Student: The target is a Streptomyces protein with a transglycosylase SLT domain, and this may be just one domain of it: MSSAQYSCLSNVVYRESSWDPFATNSSSGAYGLFQALPGSKMESAGSDWRTNPLTQMRWGISYMNSRYGSPCDAWYFWQKNGWY

The starting binder is an antibody Fv, numbered sequentially along each chain: VH: EVQLQESGPSLVKPSQTLSLTCSVTGDSITSKYWSWIRKFPGNKLEYMGYILPEGNANYHPSLKSRISITRDTSKNQYYLQLNSVTTEDTATYYCASEGLDVWGAGTTVTVSS VL: DIVLTQSPATLSVTPGDSVSLSCRASQSVLKYLHWYQQKSHESPRLLIKYASTRVSGIPSRFSGSGSGTDFTLSINSVETEDFGMYFCQQSDDLPLTFGGGTKLEIK

Predicted complex (target, then binder):
């Protein structure tokens, strides 16, 4: 992963969870470093997704690549919309 | 092995509250989230909502005004309450584990005068 | 809400035939599409998760493919115990939604 892509990834994680792998939105149930909704989507990257930040990171990178094309495309979407 | 079993009345009168219990064995209800789903006559499935490990719940928007999902961790049970039922709430009600991979046997509830 | 449209509504086949069941989503759900079987008087059984991952204990004649909006469940050489309802379900966005189902019946 390039330095630019890592920076974009870091920006999303900071704005979504402040780097807390246990961050939970109490009304929606969005969970973890990337605020996955539902949080159980992260199970696709490993069964330990609820507690392991590395599993959450693998999921988040894969998700941004699949949904947006790259972490930076996800970050630019976030900057425009306040969510991703 | 995780097992779920629904229980509650099979007949409820219109305008009353439908109350169901899901009894869970083989796992703690605080370890993951747990769901309620219903199947209408005609094979339409509707996801109703779930309860989080922390005890809060998330609901289908169309039901939010009249649904409640709660739990009793000491009994390892979680509950569905659906207020102000009509005949359109007649369905088979299922409880299911996170990811909807383990389902209870289902309980059929008829709403009729 | 994400609408899942299953086709055909009914599929009549002879045991030994191979079949494909379609599920189309109203918007991309990436790989977050799952397949269930429900036989008469039974609860749903998860067959395929994440579009193509067969659940442990499910026969190899069941397979799933697709991503985004178009998904297929394939049953290679249908057996008599396979007749029943098949549902797709998406977990990309809340509320979680199901397709209307395909009935697989004996010809």
């Amino acid at each position: 992963m390039s330095s630019a892509q890592y920076s974009c990834l870091s920006n999303v994680v900071y704005r979504e969870s402040s780097w807390d792998p246990f961050a939970t939105n109490s009304s929606s149930g969005a969970y973890g470093l990337f605020q996955a909704l539902p949080g159980s989507k992260m199970e696709s990257a490993g069964s330990d997704w609820r507690t392991n930040p590395l599993t959450q990171m693998r999921w988040g990178i894969s998700y941004m690549n699949s949904r947006y094309g790259s972490p930076c495309d996800a970050w630019y979407f976030w900057q425009k919309n306040g969510w991703y | 092995e995780v097992q779920l079993q629904e229980s509650g009345p099979s007949l409820v009168k219109p305008s009353q509250t439908l109350s169901l219990t899901c009894s869970v064995t083989g796992d703690s209800i605080t370890s993951k989230y747990w769901s309620w789903i219903r199947k209408f006559p005609g094979n339409k499935l509707e996801y109703m909502g779930y309860i989080l490990p922390e005890g809060n719940a998330n609901y289908h928007p169309s039901l939010k005004s009249r649904i409640s999902i709660t739990r009793d961790t000491s009994k390892n049970q979680y509950y569905l309450q659906l207020n102000s039922v009509t005949t359109e709430d007649t369905a088979t009600y299922y409880c299911a584990s996170e990811g909807l991979d383990v389902w209870g046997a289902g309980t059929t509830v008829t709403v009729s005068s | 809400d994400i609408v899942l449209t299953q086709s055909p509504a009914t599929l009549s086949v002879t045991p030994g035939d191979s079949v494909s069941l379609s599920c189309r989503a109203s918007q991309s759900v990436l790989k977050y599409l799952h397949w269930y079987q429900q036989k008469s008087h039974e609860s749903p059984r998860l067959l395929i998760k994440y579009a193509s991952t067969r659940v442990s204990g499910i026969p190899s004649r069941f397979s799933g493919s697709g991503s985004g909006t178009d998904f297929t469940l394939s049953i290679n050489s249908v057996e008599t115990e396979d007749f029943g309802m098949y549902f797709c379900q998406q977990s990309d966005d809340l509320p979680l939604t199901f397709g209307g189902g395909t009935k697989l019946e004996i010809k």

Where is the site?

Tutor: It spans target loop residues 24 to 28, Gly29, Leu37, Pro38, Trp49 and Arg50, plus helical Ser40, Lys41, Glu43, Ser44, Trp59, Tyr63, Ser66 and Arg67. All structures and binding effects here are computed, not measured. Each variant is compared with the reference, the best design so far. Residues without a VH or VL label are the target's.

Student: What does glutamate in place of VL Leu30, in CDR-L1, do?

Tutor: Predicted affinity decreases sharply. The leucine packs against Tyr63, Ser66 and Arg67. Glutamate hydrogen-bonds to Ser66 and forms a salt bridge with Arg67, but loses Tyr63. VL Tyr32 also loses Tyr63, and VL Ser28 its backbone bond to Arg67. Polar gains apparently cannot replace that packing.

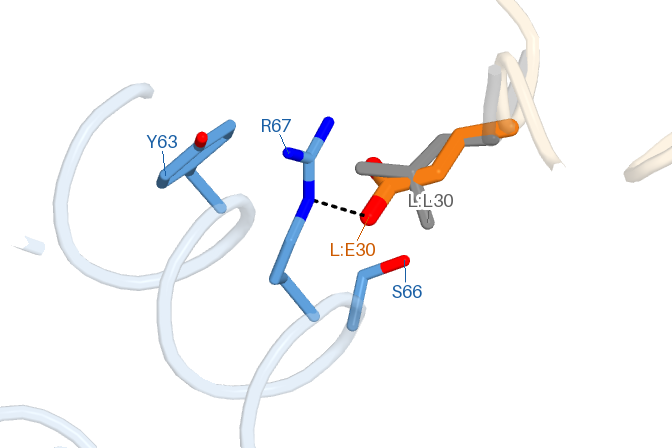
Glutamate (orange) in place of VL Leu30 (gray), with target Tyr63, Ser66 and Arg67 (blue). These views use one predicted model apiece and draw its polar contacts as dashes; the text counts only contacts that most of the models share.

Student: And isoleucine in place of VL Leu30, with serine in place of VH Tyr33 in CDR-H1?

Tutor: Predicted affinity holds steady, so neither is kept. Isoleucine, similarly sized and hydrophobic, preserves the leucine's contacts. Serine gives up the tyrosine's packing on Ser40 and only grazes Arg50.

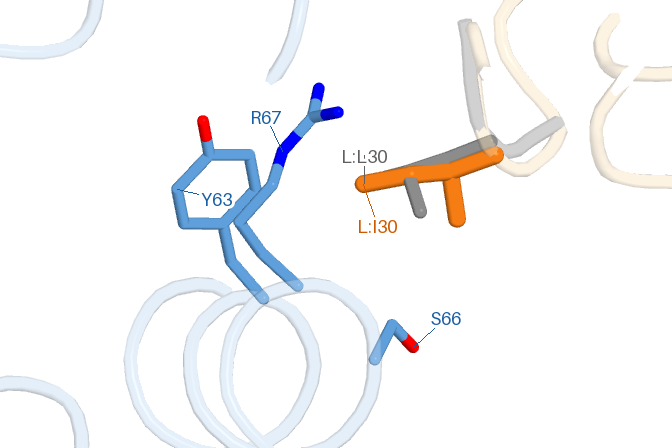
Isoleucine in place of VL Leu30, with Tyr63, Ser66 and Arg67.

Student: Lysine in place of VL Tyr32, in CDR-L1?

Tutor: That is expected to hurt badly. The tyrosine lies against Lys41 and Tyr63 and hydrogen-bonds to Trp59. The variant has no reliable placement, so its contacts are unknown, though a positive charge near Lys41 is plausibly unwelcome.

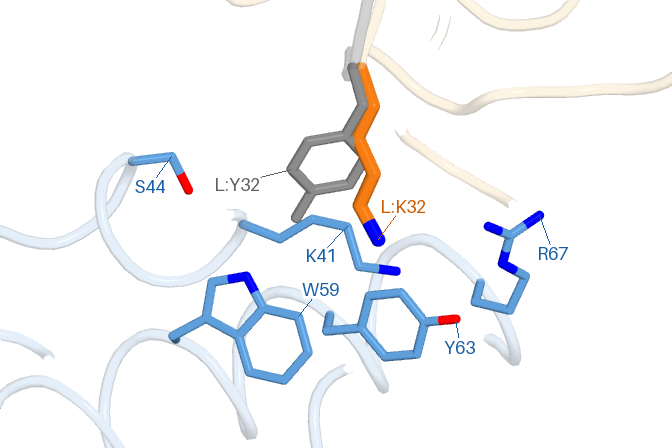
Lysine in place of VL Tyr32, overlaid on the earlier pose, with Lys41, Trp59 and Tyr63.

Student: Phenylalanine in place of VL Tyr50, in CDR-L2?

Tutor: This variant is predicted to bind more tightly and becomes the reference. Removing the hydroxyl costs a hydrogen bond to Glu43, but the ring still rests on Glu43 and Ser44 and now also on Lys41. Packing seems to matter more here than that bond.

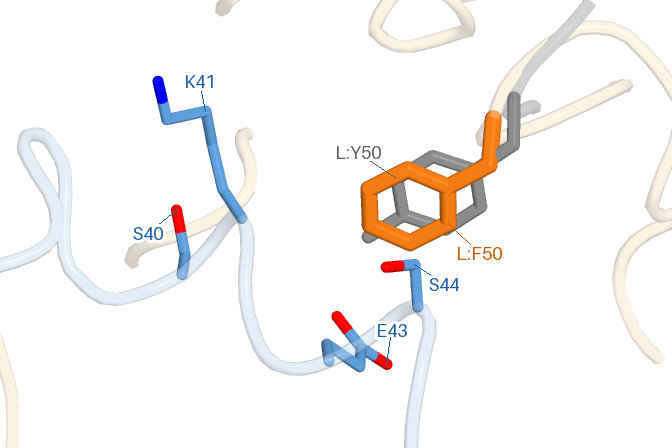
Phenylalanine in place of VL Tyr50, with Lys41, Glu43 and Ser44.

Student: What about leucine in place of VH Gly99, in CDR-H3, with tyrosine in place of VL Leu30?

Tutor: The pair underperforms badly in silico. VH Leu99 packs against Ser40, which glycine only brushes, and Glu43. VL Tyr30 keeps only Arg67, while the VL Ser28 bond and VL Tyr32's contact with Tyr63 disappear. That echoes the glutamate variant, but neither swap can be blamed alone.

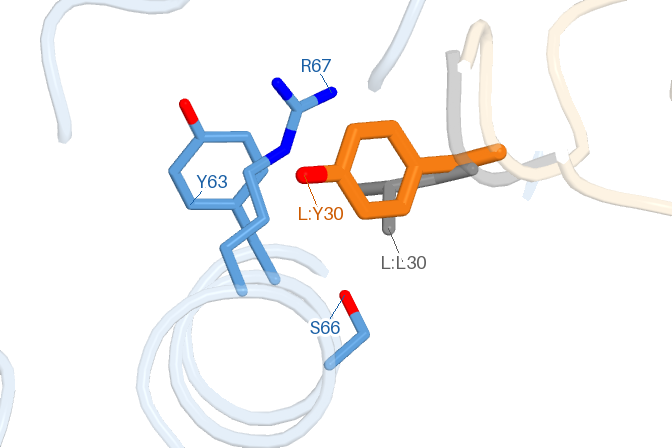
Tyrosine in place of VL Leu30, with Tyr63, Ser66 and Arg67.

Student: Tyrosine in place of VL Ser28 and leucine in place of VL Tyr32?

Tutor: Predicted affinity decreases steeply. These CDR-L1 positions normally bond to Arg67 and Trp59, respectively. The variant's pose is too uncertain to show what replaces those bonds, or which swap matters.

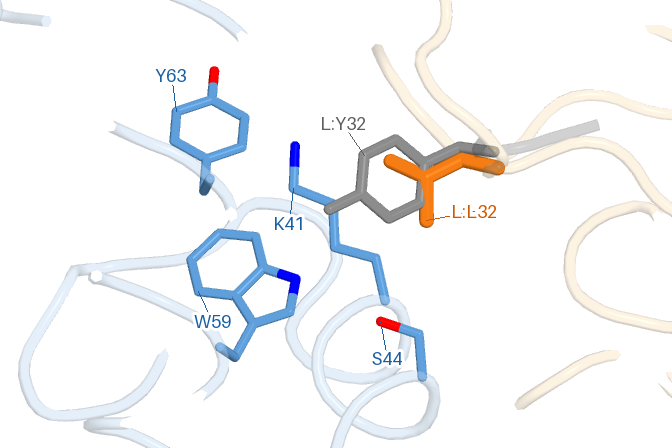
Leucine in place of VL Tyr32, with Lys41, Trp59 and Tyr63.

Student: Alanine in place of VL Ser91, in CDR-L3?

Tutor: It ties in silico, and the reference stands. Serine only skims Leu37, Pro38 and Lys41, and alanine skims the latter pair, so the hydroxyl seems to contribute little.

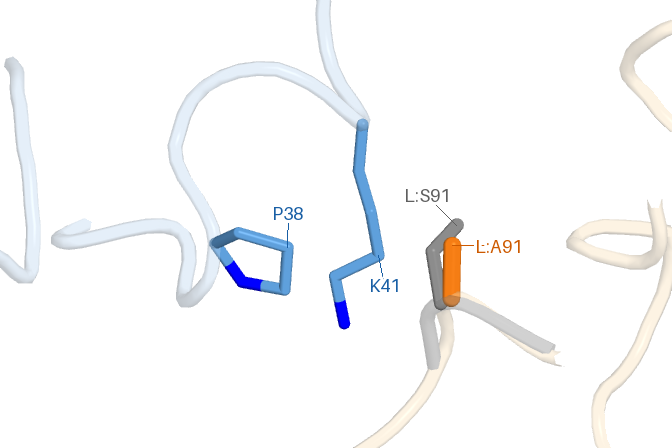
Alanine in place of VL Ser91, with Pro38 and Lys41.

Student: Alanine in place of VL Leu94, in the same loop?

Tutor: The variant is predicted to bind more weakly. Leucine makes a hydrophobic contact with Leu37, while alanine, probably too short, touches nothing consistently.

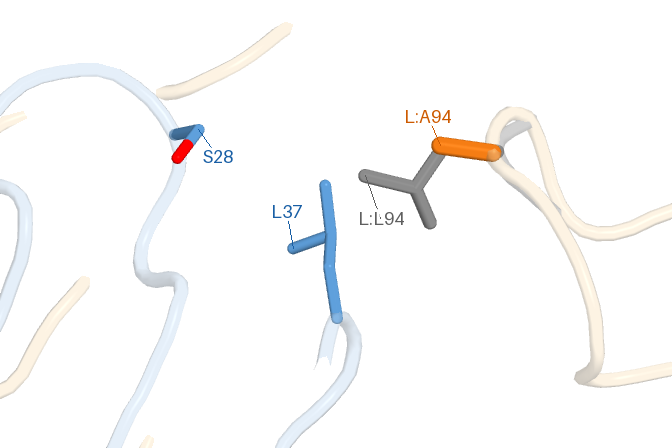
Alanine in place of VL Leu94, with Ser28 and Leu37.

Student: Valine in place of VH Asn58, in CDR-H2?

Tutor: That is expected to help, and it joins the reference. Asparagine's hydrogen bond to the Ser27 backbone gives way to packing on Ser28. VH Tyr33 also gains packing and a backbone hydrogen bond at Gly39, so the benefit may be partly indirect.

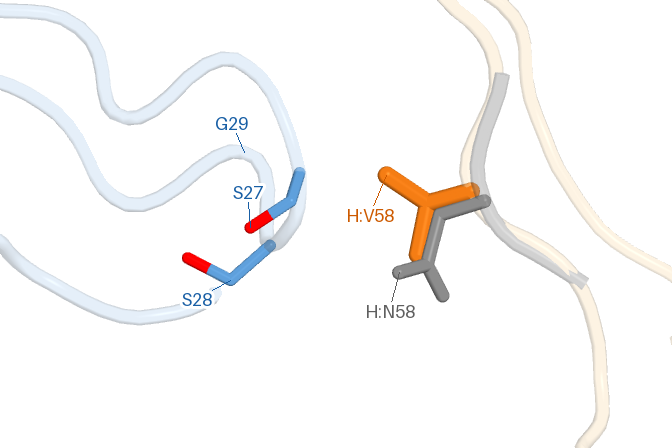
Valine in place of VH Asn58, with Ser27, Ser28 and Gly29.

Student: Alanine in place of VH Ser31, in CDR-H1?

Tutor: No real change is predicted, so serine stays. This position bonds to Arg50 through its backbone, which alanine does too. VH Glu98 loses its packing on Ser40 without evident cost.

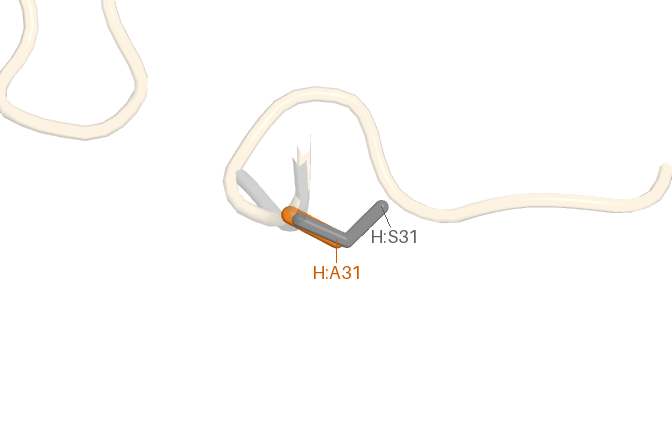
Alanine in place of VH Ser31, with no target residue near enough to draw.

Student: Proline in place of VL Tyr32?

Tutor: Predicted affinity decreases greatly. Proline keeps Lys41 but loses Tyr63 and Trp59. The VL Ser28 bond and VH Val58's packing on Ser28 also vanish, suggesting a wider disturbance.

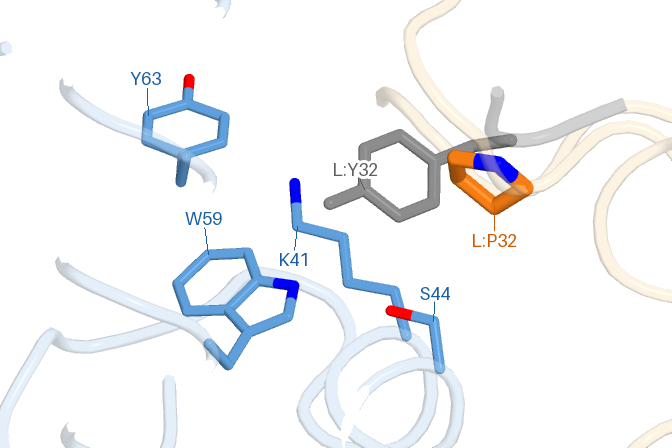
Proline in place of VL Tyr32, with Lys41, Trp59 and Tyr63.

Student: Aspartate in place of VH Tyr33, with isoleucine in place of VL Lys31 in CDR-L1?

Tutor: Together they outperform the reference in silico, and both carry forward. Aspartate gives up the tyrosine's backbone bonds to Gly29 and Gly39 and its Gly39 packing, and barely reaches Arg50. Isoleucine, like the lysine, just brushes Ser44. The contacts don't explain the gain. A more negative binder may suit this site's basic residues, but neither swap is isolated.

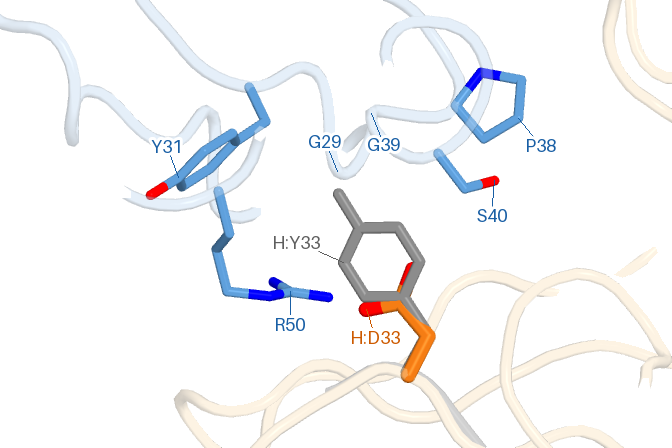
Aspartate in place of VH Tyr33, with Gly29, Gly39, Ser40 and Arg50.

Student: Tryptophan in place of VL Leu30?

Tutor: It is expected to hurt severely. Of the leucine's partners, only Ser66 remains. Again VL Ser28 loses Arg67 and VL Tyr32 loses Tyr63. The large ring probably doesn't fit where leucine and isoleucine do.

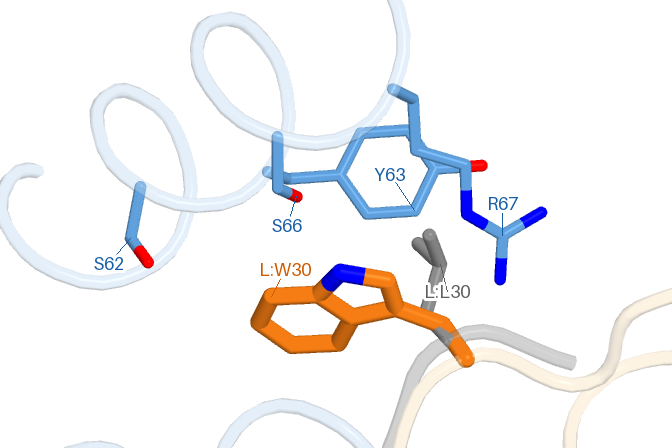
Tryptophan in place of VL Leu30, with Tyr63, Ser66 and Arg67.

Student: Aspartate in place of VL Tyr32?

Tutor: This underperforms in silico, though less than lysine or proline. Aspartate retains Lys41 but not Tyr63 or Trp59. Its negative charge beside Lys41 may soften the loss, although no salt bridge appears.

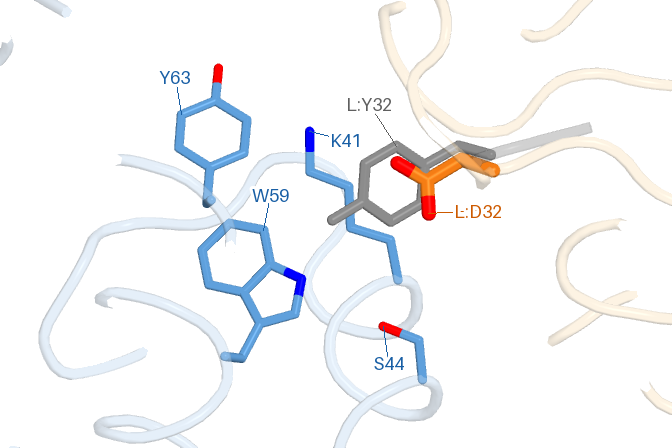
Aspartate in place of VL Tyr32, with Lys41, Trp59 and Tyr63.

Student: Threonine in place of VH Asn56, in CDR-H2?

Tutor: Predicted affinity is about the same, and asparagine stays. Threonine packs against Ser26, which asparagine only grazes, but that contact seems worth little.

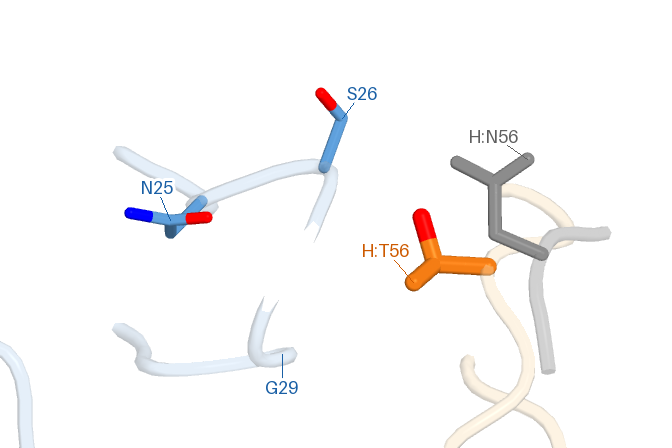
Threonine in place of VH Asn56, with Asn25, Ser26 and Gly29.

Student: Glutamine in place of VH Glu54, in CDR-H2, with threonine in place of VL Ser52, in CDR-L2?

Tutor: The pair is expected to be neutral and isn't retained. Glutamine packs against and hydrogen-bonds to Thr24 as glutamate does, so that contact seems not to need a charge. Neither residue at VL 52 steadily touches the target.

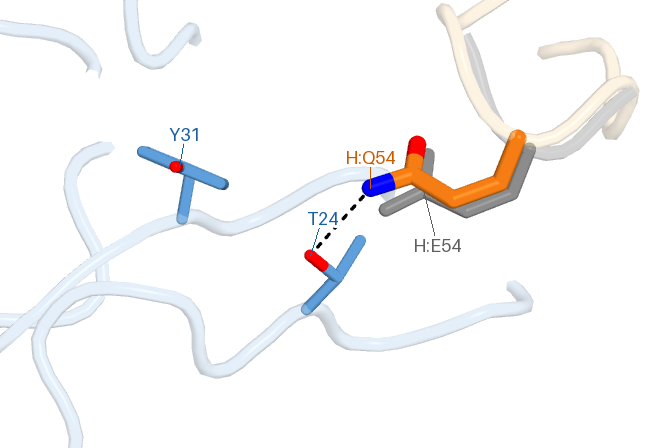
Glutamine in place of VH Glu54, with Thr24 and Tyr31.

Student: Aspartate in place of VH Ser31?

Tutor: It performs like the reference in silico, so serine remains. The backbone bond to Arg50 persists, as with alanine, and the added charge brings no apparent benefit.

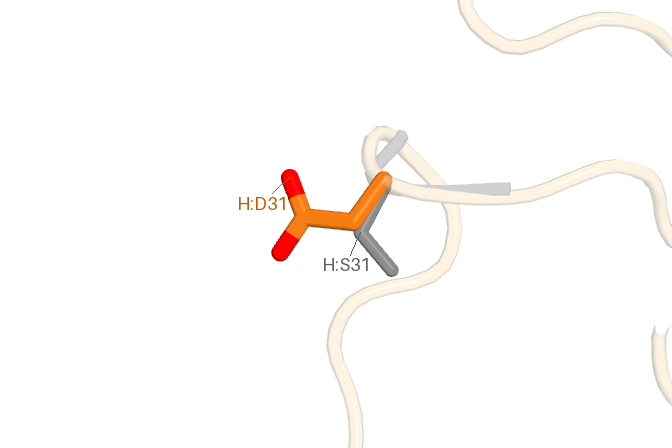
Aspartate in place of VH Ser31, with no target residue near enough to draw.

Student: Leucine in place of VL Tyr32, by itself?

Tutor: That variant is predicted to bind far more weakly. Leucine keeps Lys41 but loses Tyr63 and the Trp59 bond, so hydrophobicity alone seems insufficient. This swap could account for the earlier loss alongside VL Tyr28.

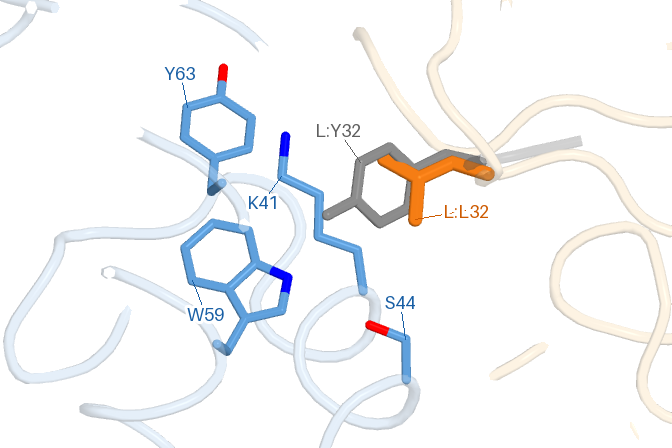
Leucine in place of VL Tyr32, with Lys41, Trp59 and Tyr63.

Student: Which design is best overall?

Tutor: The one carrying VH Asp33, VH Val58, VL Ile31 and VL Phe50. It is predicted to bind far more tightly than the start, with a confidently modelled interface: VH: EVQLQESGPSLVKPSQTLSLTCSVTGDSITSKDWSWIRKFPGNKLEYMGYILPEGNAVYHPSLKSRISITRDTSKNQYYLQLNSVTTEDTATYYCASEGLDVWGAGTTVTVSS VL: DIVLTQSPATLSVTPGDSVSLSCRASQSVLIYLHWYQQKSHESPRLLIKFASTRVSGIPSRFSGSGSGTDFTLSINSVETEDFGMYFCQQSDDLPLTFGGGTKLEIK

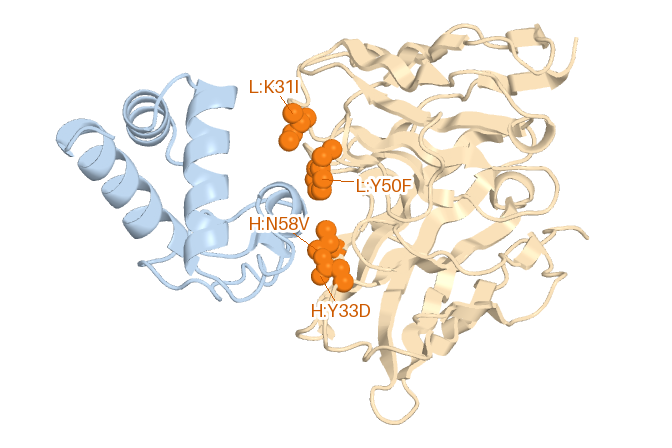
The final complex, with the target pale blue, the binder pale orange and changed side chains as orange spheres.

Student: So what does this target want?

Tutor: The predictions favor a medium, branched hydrophobic residue at VL 30 against Tyr63, Ser66 and Arg67, and tyrosine at VL 32 spanning Lys41, Tyr63 and Trp59. They also favor phenylalanine at VL 50, leucine at VL 94 against Leu37, and valine at VH 58 against Ser28. VH Asp33 and VL Ile31 are supported only as a pair.

Salt bridges link VH Glu98 to Arg50, VL Lys49 to Glu43, and VL Asp92 to Lys41 and Arg67, though no variant tests them. VH 31, 54 and 56 and VL 52 and 91 tolerate the modest swaps tried. The predictions argue against glutamate or bulky rings at VL 30, shortening VL Leu94, and every tested replacement of VL Tyr32.